# Substitutions in a minibinder against a Spiroplasma DUF3627 protein

Target, a DUF3627 domain-containing protein from Spiroplasma: METKENKWTTVNIMARRKLKRETEKASLFSIPKHRGLSVWISKKCIHGSRNGKMFAVSIKKNDEYMIWIYDADSNRHLKSEIWQGQYLINLYQAEFKKIVAWLDKQQATKNLGGE

Starting binder, 84 residues: SEDVEPENMTPEEREKLKEELKKDLADYKKQYKDALKADKKELDYLKKNDPEAYKRVIRPIRSSQADLEMQIAEIKENLKKLSQ

This is the structural model for those sequences.
Amino acid sequence: METKENKWTTVNIMARRKLKRETEKASLFSIPKHRGLSVWISKKCIHGSRNGKMFAVSIKKNDEYMIWIYDADSNRHLKSEIWQGQYLINLYQAEFKKIVAWLDKQQATKNLGGE
Amino acid sequence: SEDVEPENMTPEEREKLKEELKKDLADYKKQYKDALKADKKELDYLKKNDPEAYKRVIRPIRSSQADLEMQIAEIKENLKKLSQ
């Protein structure tokens, strides 16, 4: 008999400073490509950032996470949804991969004399 | 930013999204300008006073700057699509 483990995955989250919300136990992070959506992450799963710009965050794939949907202009909370951790992992990993590719493209252009 | 398909939008929807994207663009440009200034100060300080910390933060800082650059470029492209 085989059981499926609920594995941790650590992702990099870019923290943008315009909207900062937290409680004693959790912090709110924006979700890539989803305007007005953010996710609450337990502070125990946030492994630090030296300057508040990028956070290493652990997410369990089979856990459920609280998504806040807010009005981007007024910053008012409109409603909540529940998302599965695997979907969040996929979104954050894909976004970080795009950032790395962007950096590689900039370096390749410079090396080929794009100056 | 999402991929924008103007041909699937009414004129009212296109104008609303255009205004929202202009607000986002201004906000990201401000964040980027502020980040470059703050990051330069931090990197100059660490390079001189704590080279090991400098080595640890250079890649996260560049990644954060690149994220803002990507967002700005995507918004500009979407605004161009909405203007055609």
């Amino acid at each position: 008999m085989e059981t499926k483990e609920n594995k941790w995955t650590t992702v990099n989250i870019m923290a943008r400073r315009k909207l900062k919300r937290e409680t004693e136990k959790a912090s709110l992070f924006s979700i890539p490509k989803h305007r007005g959506l953010s996710v609450w992450i337990s502070k125990k799963c946030i492994h630090g950032s030296r300057n508040g710009k990028m956070f290493a965050v652990s997410i369990k794939k089979n856990d459920e996470y609280m998504i806040w949907i807010y009005d981007a202009d007024s910053n008012r909370h409109l409603k909540s949804e529940i998302w599965q951790g695997q979907y969040l992992i996929n979104l954050y990993q894909a976004e970080f991969k795009k950032i790395v590719a962007w950096l590689d493209k900039q370096q390749a252009t410079k090396n080929l004399g794009g100056e | 930013s999402e991929d924008v398909e103007p041909e699937n939008m009414t004129p009212e929807e296109r104008e609303k999204l255009k205004e929202e994207l202009k607000k986002d663009l201004a906000d990201y440009k401000k964040q980027y300008k502020d980040a470059l200034k703050a990051d330069k100060k931090e990197l100059d300080y660490l390079k001189k006073n704590d080279p090991e910390a400098y080595k640890r933060v250079i890649r996260p800082i560049r990644s954060s700057q690149a994220d803002l650059e990507m967002q700005i470029a995507e918004i500009k492209e979407n605004l161009k699509k909405l203007s055609q």

The target's site combines a hydrophobic helical face (I99, W102, L103) with two strand methionines (M14, M54). Around them lies a polar, largely basic rim that includes R16, K33, R35, R50, N51 and K53. The binder's helix 2 lies across the hydrophobic surface, while helix 1 pairs with charges on the rim.

All structures and binding effects here, however plausible, are computed predictions rather than measurements. Each step modifies the reference, the best design so far, and is compared with it.

## 1. A53→K

Binder A53, in helix 2, has no steady contact with the target. What is the likely effect of A53→K?

Prediction: Likely no real change. The lysine finds no lasting partner either, which probably explains why its charge matters little. The starting design remains the reference.

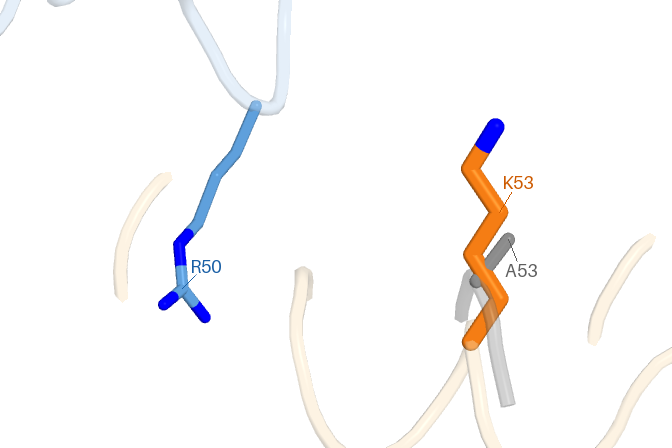
A53→K with target R50, showing the old side chain in gray, the new in orange and the target's in blue. Throughout, dashed lines are the polar contacts of just the one model drawn; the text goes by what most predictions agree on, which may be fewer bonds.

## 2. D39→I

Binder D39, in helix 1, forms a salt bridge with target K53. Does the D39→I variant hold the target more tightly?

Prediction: Seemingly not; its modelled grip loosens greatly, and D39 stays. No reliable bound arrangement emerges. Isoleucine cannot pair with lysine's charge, so the bridge may be an important anchor.

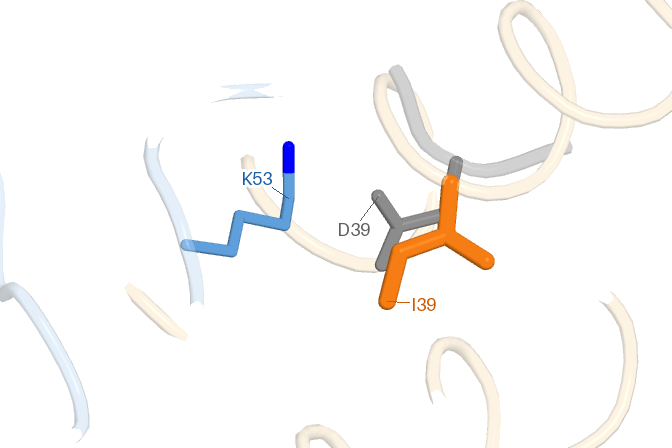
D39→I overlaid on the reference pose, with target K53.

## 3. R56→D and M70→E

In helix 2, binder R56 sits near the similarly charged target R50, and binder M70 rests against target K98, I99 and W102. Is the variant with R56→D and M70→E a stronger binder than the reference?

Prediction: No, it is expected to be far weaker, and neither substitution is kept. Its placement is uncertain. Burying glutamate could outweigh any relief of repulsion, but this step cannot separate the two effects.

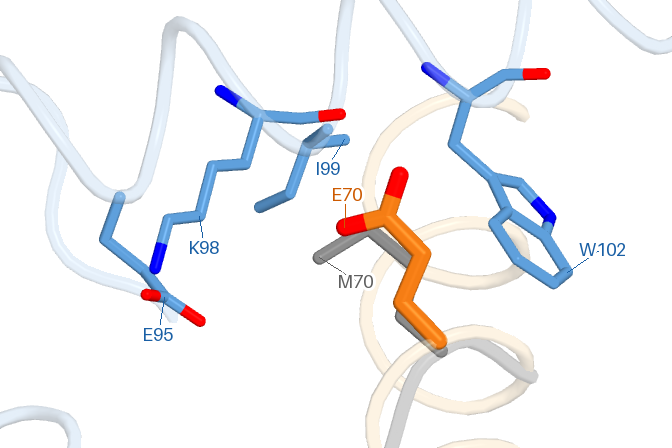
M70→E overlaid on the reference pose, with target E95, K98, I99 and W102.

## 4. D67→F and M70→E

Binder D67, in helix 2, touches target M14 and I99 near the acidic E95. Binder M70 meets target K98, I99 and W102. What is the likely effect of D67→F with M70→E?

Prediction: Likely a large loss in binding, so both are set aside. No dependable complex is obtained. Either the ring's bulk or the glutamate's charge could be responsible.

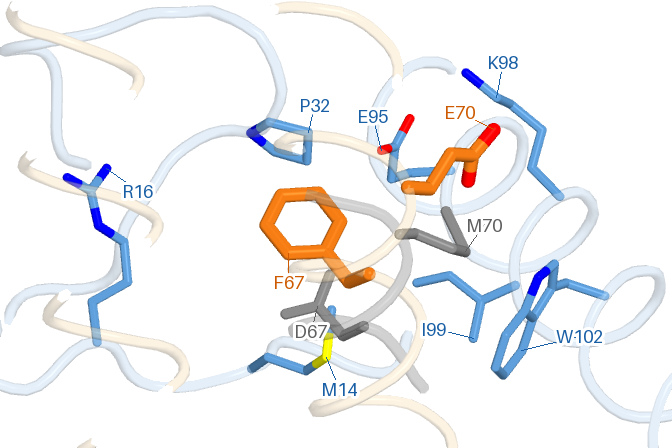
D67→F and M70→E with target M14, R16, E95, K98, I99 and W102.

## 5. E69→I and A73→W

In helix 2, binder E69 lies against target W102 and hydrogen-bonds to it, while binder A73 has no steady partner. Do E69→I and A73→W together tighten the binder's hold?

Prediction: Seemingly not; the computed hold is much looser, and the reference stands. The new contacts cannot be established. The missing hydrogen-bond acceptor and crowding by the added tryptophan are both possible causes.

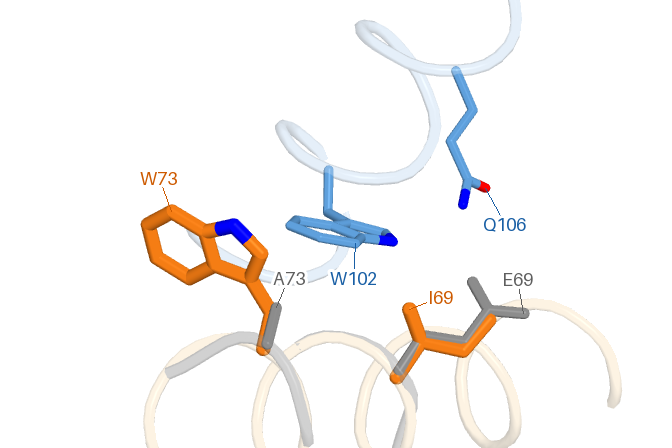
E69→I and A73→W overlaid on the reference pose, with target W102 and Q106.

## 6. A66→L

Binder A66, in helix 2, nestles against target W102 and L103. Is the A66→L variant a stronger binder than the reference?

Prediction: No, it is predicted to be far weaker, so alanine stays. The variant has no well-defined position on the target. Leucine suits a hydrophobic surface chemically, but the helices may approach too closely here to admit it.

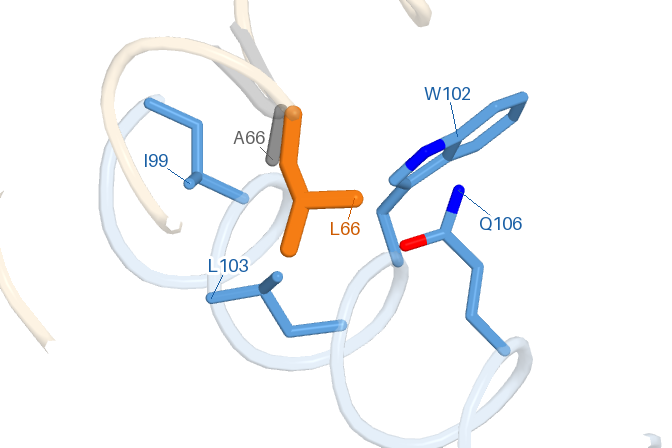
A66→L overlaid on the reference pose, with target I99, W102, L103 and Q106.

## 7. D27→R and A66→W

Binder D27, in helix 1, makes no steady contact, while binder A66 touches target W102 and L103. What is the likely effect of D27→R with A66→W?

Prediction: Likely a large loss in binding; neither is retained. The docking is unreliable. Crowding at position 66 would agree with step 6, although the arginine may also contribute.

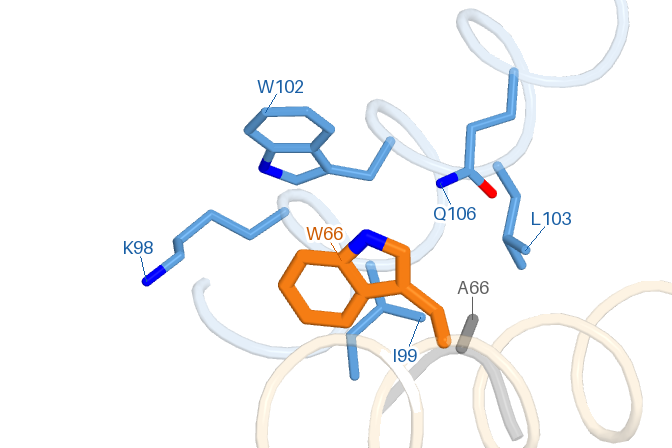
A66→W with target K98, I99, W102, L103 and Q106.

## 8. M70→R

Binder M70 lies among target K98, I99 and W102. Does the M70→R variant hold on more tightly?

Prediction: Seemingly not; its predicted grip weakens sharply, and methionine stays. No convincing complex results. Arginine is long and flexible too, but it would bring positive charge onto a hydrophobic patch beside target K98.

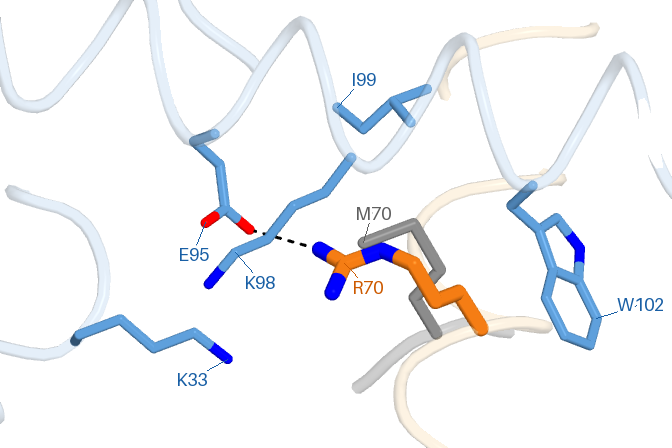
M70→R with target K33, E95, K98, I99 and W102.

## 9. M70→E

Binder M70 again starts in contact with target K98, I99 and W102. Does M70→E alone make a stronger binder?

Prediction: No, the computed binding is far weaker, with no trustworthy placement, and the reference is unchanged. Both charges fare badly here, suggesting a need for nonpolar packing. This substitution could suffice to explain steps 3 and 4, so those steps say little about the accompanying ones.

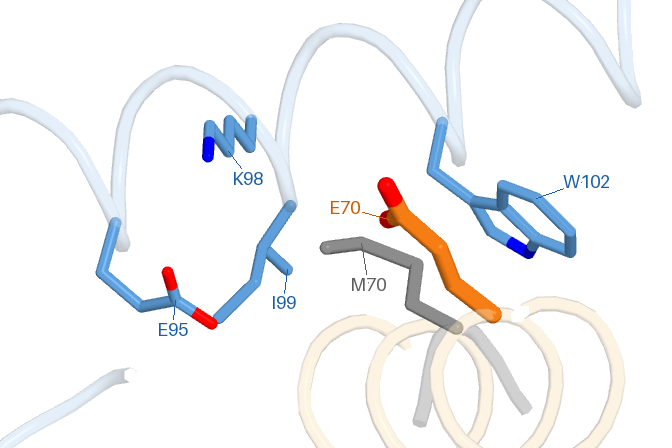
M70→E overlaid on the reference pose, with target E95, K98, I99 and W102.

## 10. D27→A and R62→L

Binder D27 lacks a steady partner, and binder R62, in helix 2, leans on target L103. What is the likely effect of D27→A with R62→L?

Prediction: Likely a gain in binding, and both enter the reference. Binder A27 grazes target R17, and L62 keeps the contact with target L103. Elsewhere, binder P60 now meets target R50, and binder Q71 meets target R16. Leucine plausibly matches its hydrophobic neighbour better than arginine does, but neither substitution can be credited alone.

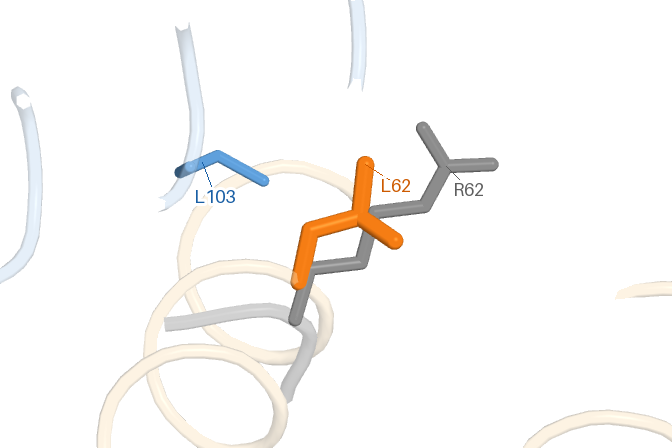
R62→L with target L103.

## 11. E20→W

Binder E20, in helix 1, forms a salt bridge with target R35 and lies near the acidic target D73. Does E20→W tighten the binder's grip?

Prediction: Seemingly not; the modelled grip stays similar, and E20 remains. Tryptophan rests against target R35 and A72 and hydrogen-bonds to the latter's backbone. These contacts, with the relieved repulsion, may roughly repay the lost bridge.

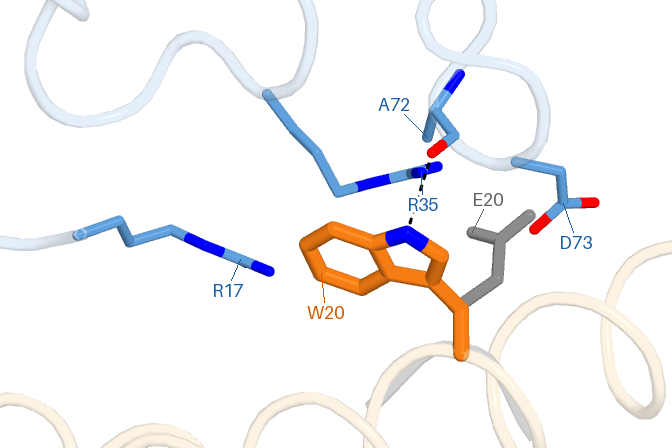
E20→W with target R17, R35, A72 and D73.

## 12. A66→L

In the current reference, binder A66 contacts target L103. Does A66→L make a stronger binder in this background?

Prediction: No, it is expected to be far weaker and is dropped. As in step 6, the binder cannot be placed reliably, suggesting that space here remains tight despite the changes at positions 27 and 62.

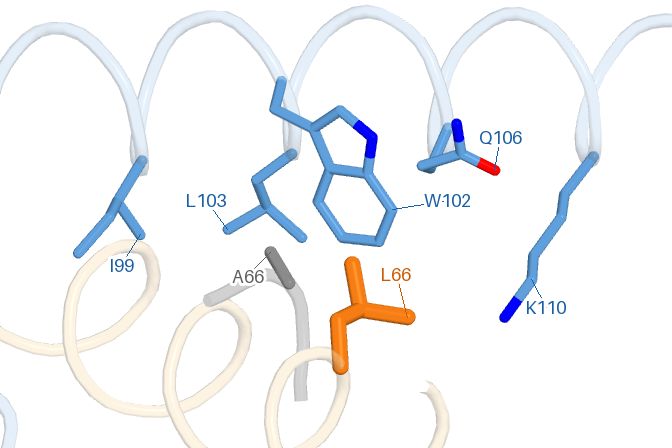
A66→L with target I99, W102, L103, Q106 and K110.

## 13. D67→F

Binder D67 now forms a salt bridge with target R16, while still touching target M14 and I99 near E95. What is the likely effect of D67→F alone?

Prediction: Likely a large loss in binding, so aspartate stays. The bound geometry is uncertain. Phenylalanine gives up the charge pair and may be too bulky for this spot.

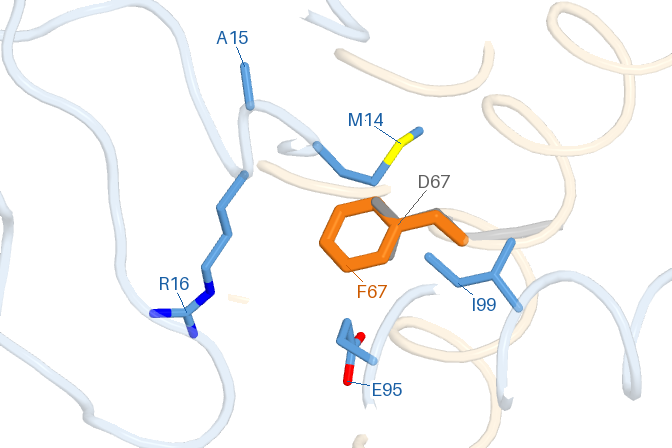
D67→F with target M14, A15, R16, E95 and I99.

## 14. D67→N

Binder D67 touches target M14 and I99, pairs with R16 and lies near E95. Does the D67→N variant hold on more tightly?

Prediction: Seemingly not; its predicted grip loosens, and it is not kept. Asparagine preserves the packing against target M14 and I99, but the salt bridge disappears, as does binder Q71's contact with target R16. Since size hardly changes, attraction to R16 probably outweighs repulsion from E95.

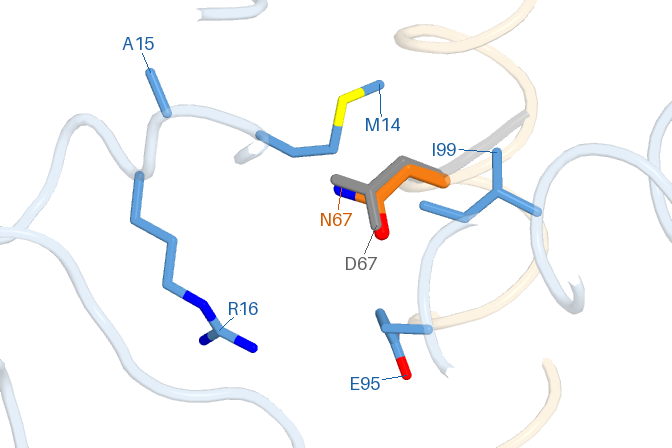
D67→N with target M14, A15, R16, E95 and I99.

## 15. E2→S

Binder E2, in the N-terminal loop, lies against target R35 and hydrogen-bonds to its backbone. Is the E2→S variant a stronger binder than the reference?

Prediction: No, it is computed to be about equivalent, and E2 stays. Serine only brushes target K33, so the lost contacts in this loop appear to contribute little.

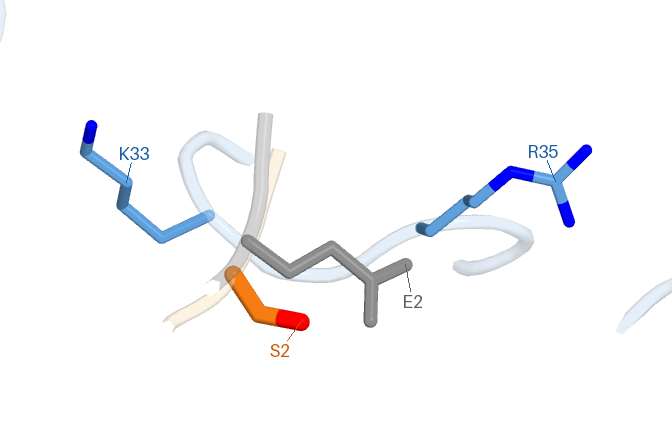
E2→S with target K33 and R35.

## 16. D67→L

Binder D67 bridges to target R16 and contacts target M14 and I99, with E95 nearby. What is the likely effect of D67→L?

Prediction: Likely a large loss in binding, leaving the reference as it is. No credible docking emerges. Both hydrophobic replacements fare worse than asparagine, suggesting that this position favors a small polar side chain, preferably negative.

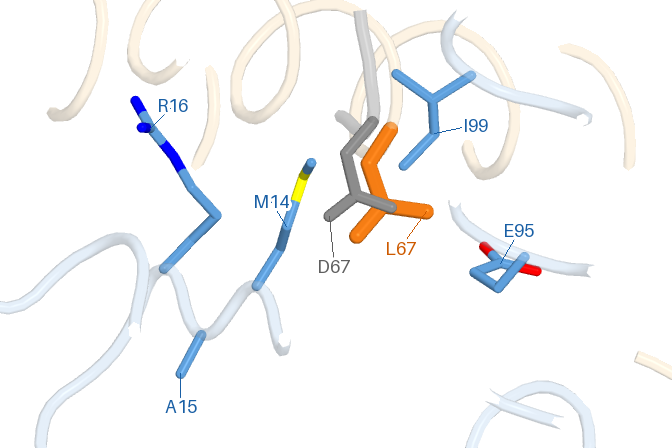
D67→L with target M14, A15, R16, E95 and I99.

## 17. I61→Y

Binder I61, in helix 2, makes only glancing contact with target N51. Does I61→Y give a tighter hold?

Prediction: Seemingly yes, the modelled hold is tighter, and Y61 joins the reference. Tyrosine settles against target N51. Backbone hydrogen bonds appear from binder R56 to target R50 and from binder P60 to target N51, and binder S64 also hydrogen-bonds to N51. The broad ring may steady this target loop against the helix.

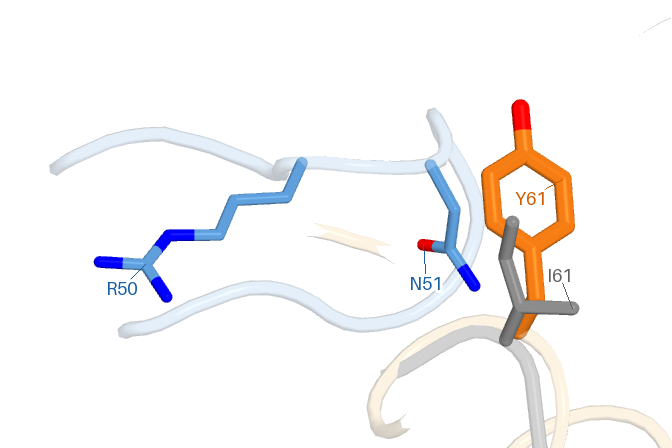
I61→Y with target R50 and N51.

## 18. S63→L

Binder S63, in helix 2, lightly touches target M14, M54, I99 and L103. Is the S63→L variant a stronger binder than the reference?

Prediction: Yes, it is predicted to be stronger and becomes the reference. Leucine fits against target M54, F96, I99, V100 and L103. It apparently fills a hydrophobic pocket that serine leaves mostly empty, outweighing a lost hydrogen bond from binder Q31 to the backbone of target R16.

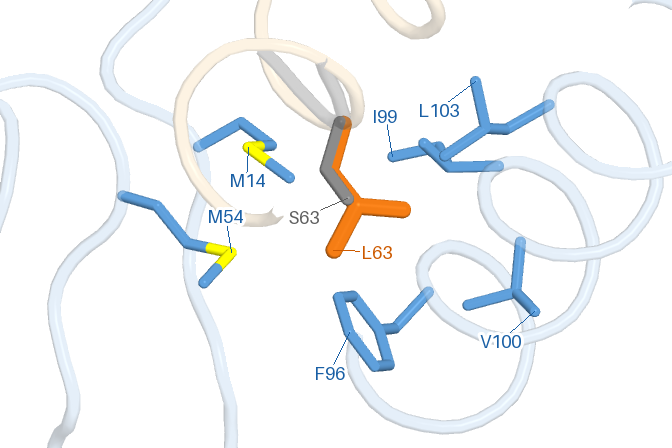
S63→L with target M14, M54, F96, I99, V100 and L103.

## The resulting design and the target's preferences

The best design overall carries D27→A, I61→Y, R62→L and S63→L. It is predicted to bind far better than the start, and its interface is modelled with confidence.

Final binder: SEDVEPENMTPEEREKLKEELKKDLAAYKKQYKDALKADKKELDYLKKNDPEAYKRVIRPYLLSQADLEMQIAEIKENLKKLSQ

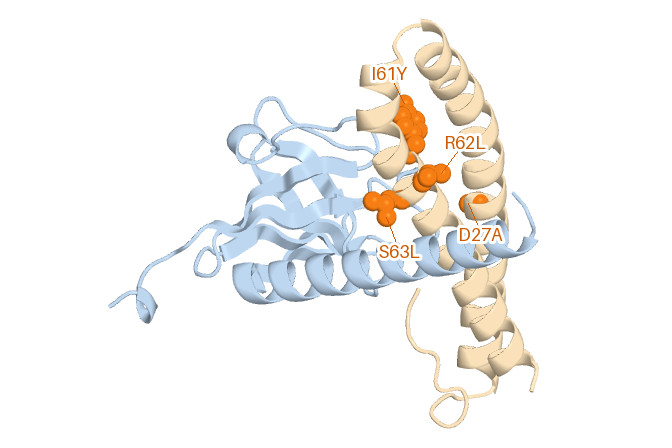
The final complex, with the target pale blue, the binder pale orange and side chains that differ from the start as orange spheres.

The predictions favor a hydrophobic face on binder helix 2, with each side chain sized to its space: leucine at 63 for the pocket, a small alanine at 66 against target L103, and methionine at 70 against target K98, I99 and W102. Leucine at 62 also appears suitable, though it is tested only alongside A27.

At the rim, they favor tyrosine at binder position 61 beside target N51, and aspartates at 39 and 67 to pair with target K53 and R16, respectively. Binder E69's hydrogen bond to target W102 may matter too, but no step isolates it. Binder positions 2, 20 and 53 tolerate the substitutions tried.

The predictions argue against bulk at 66, charge at 70 and hydrophobic replacements for the aspartates at 39 and 67.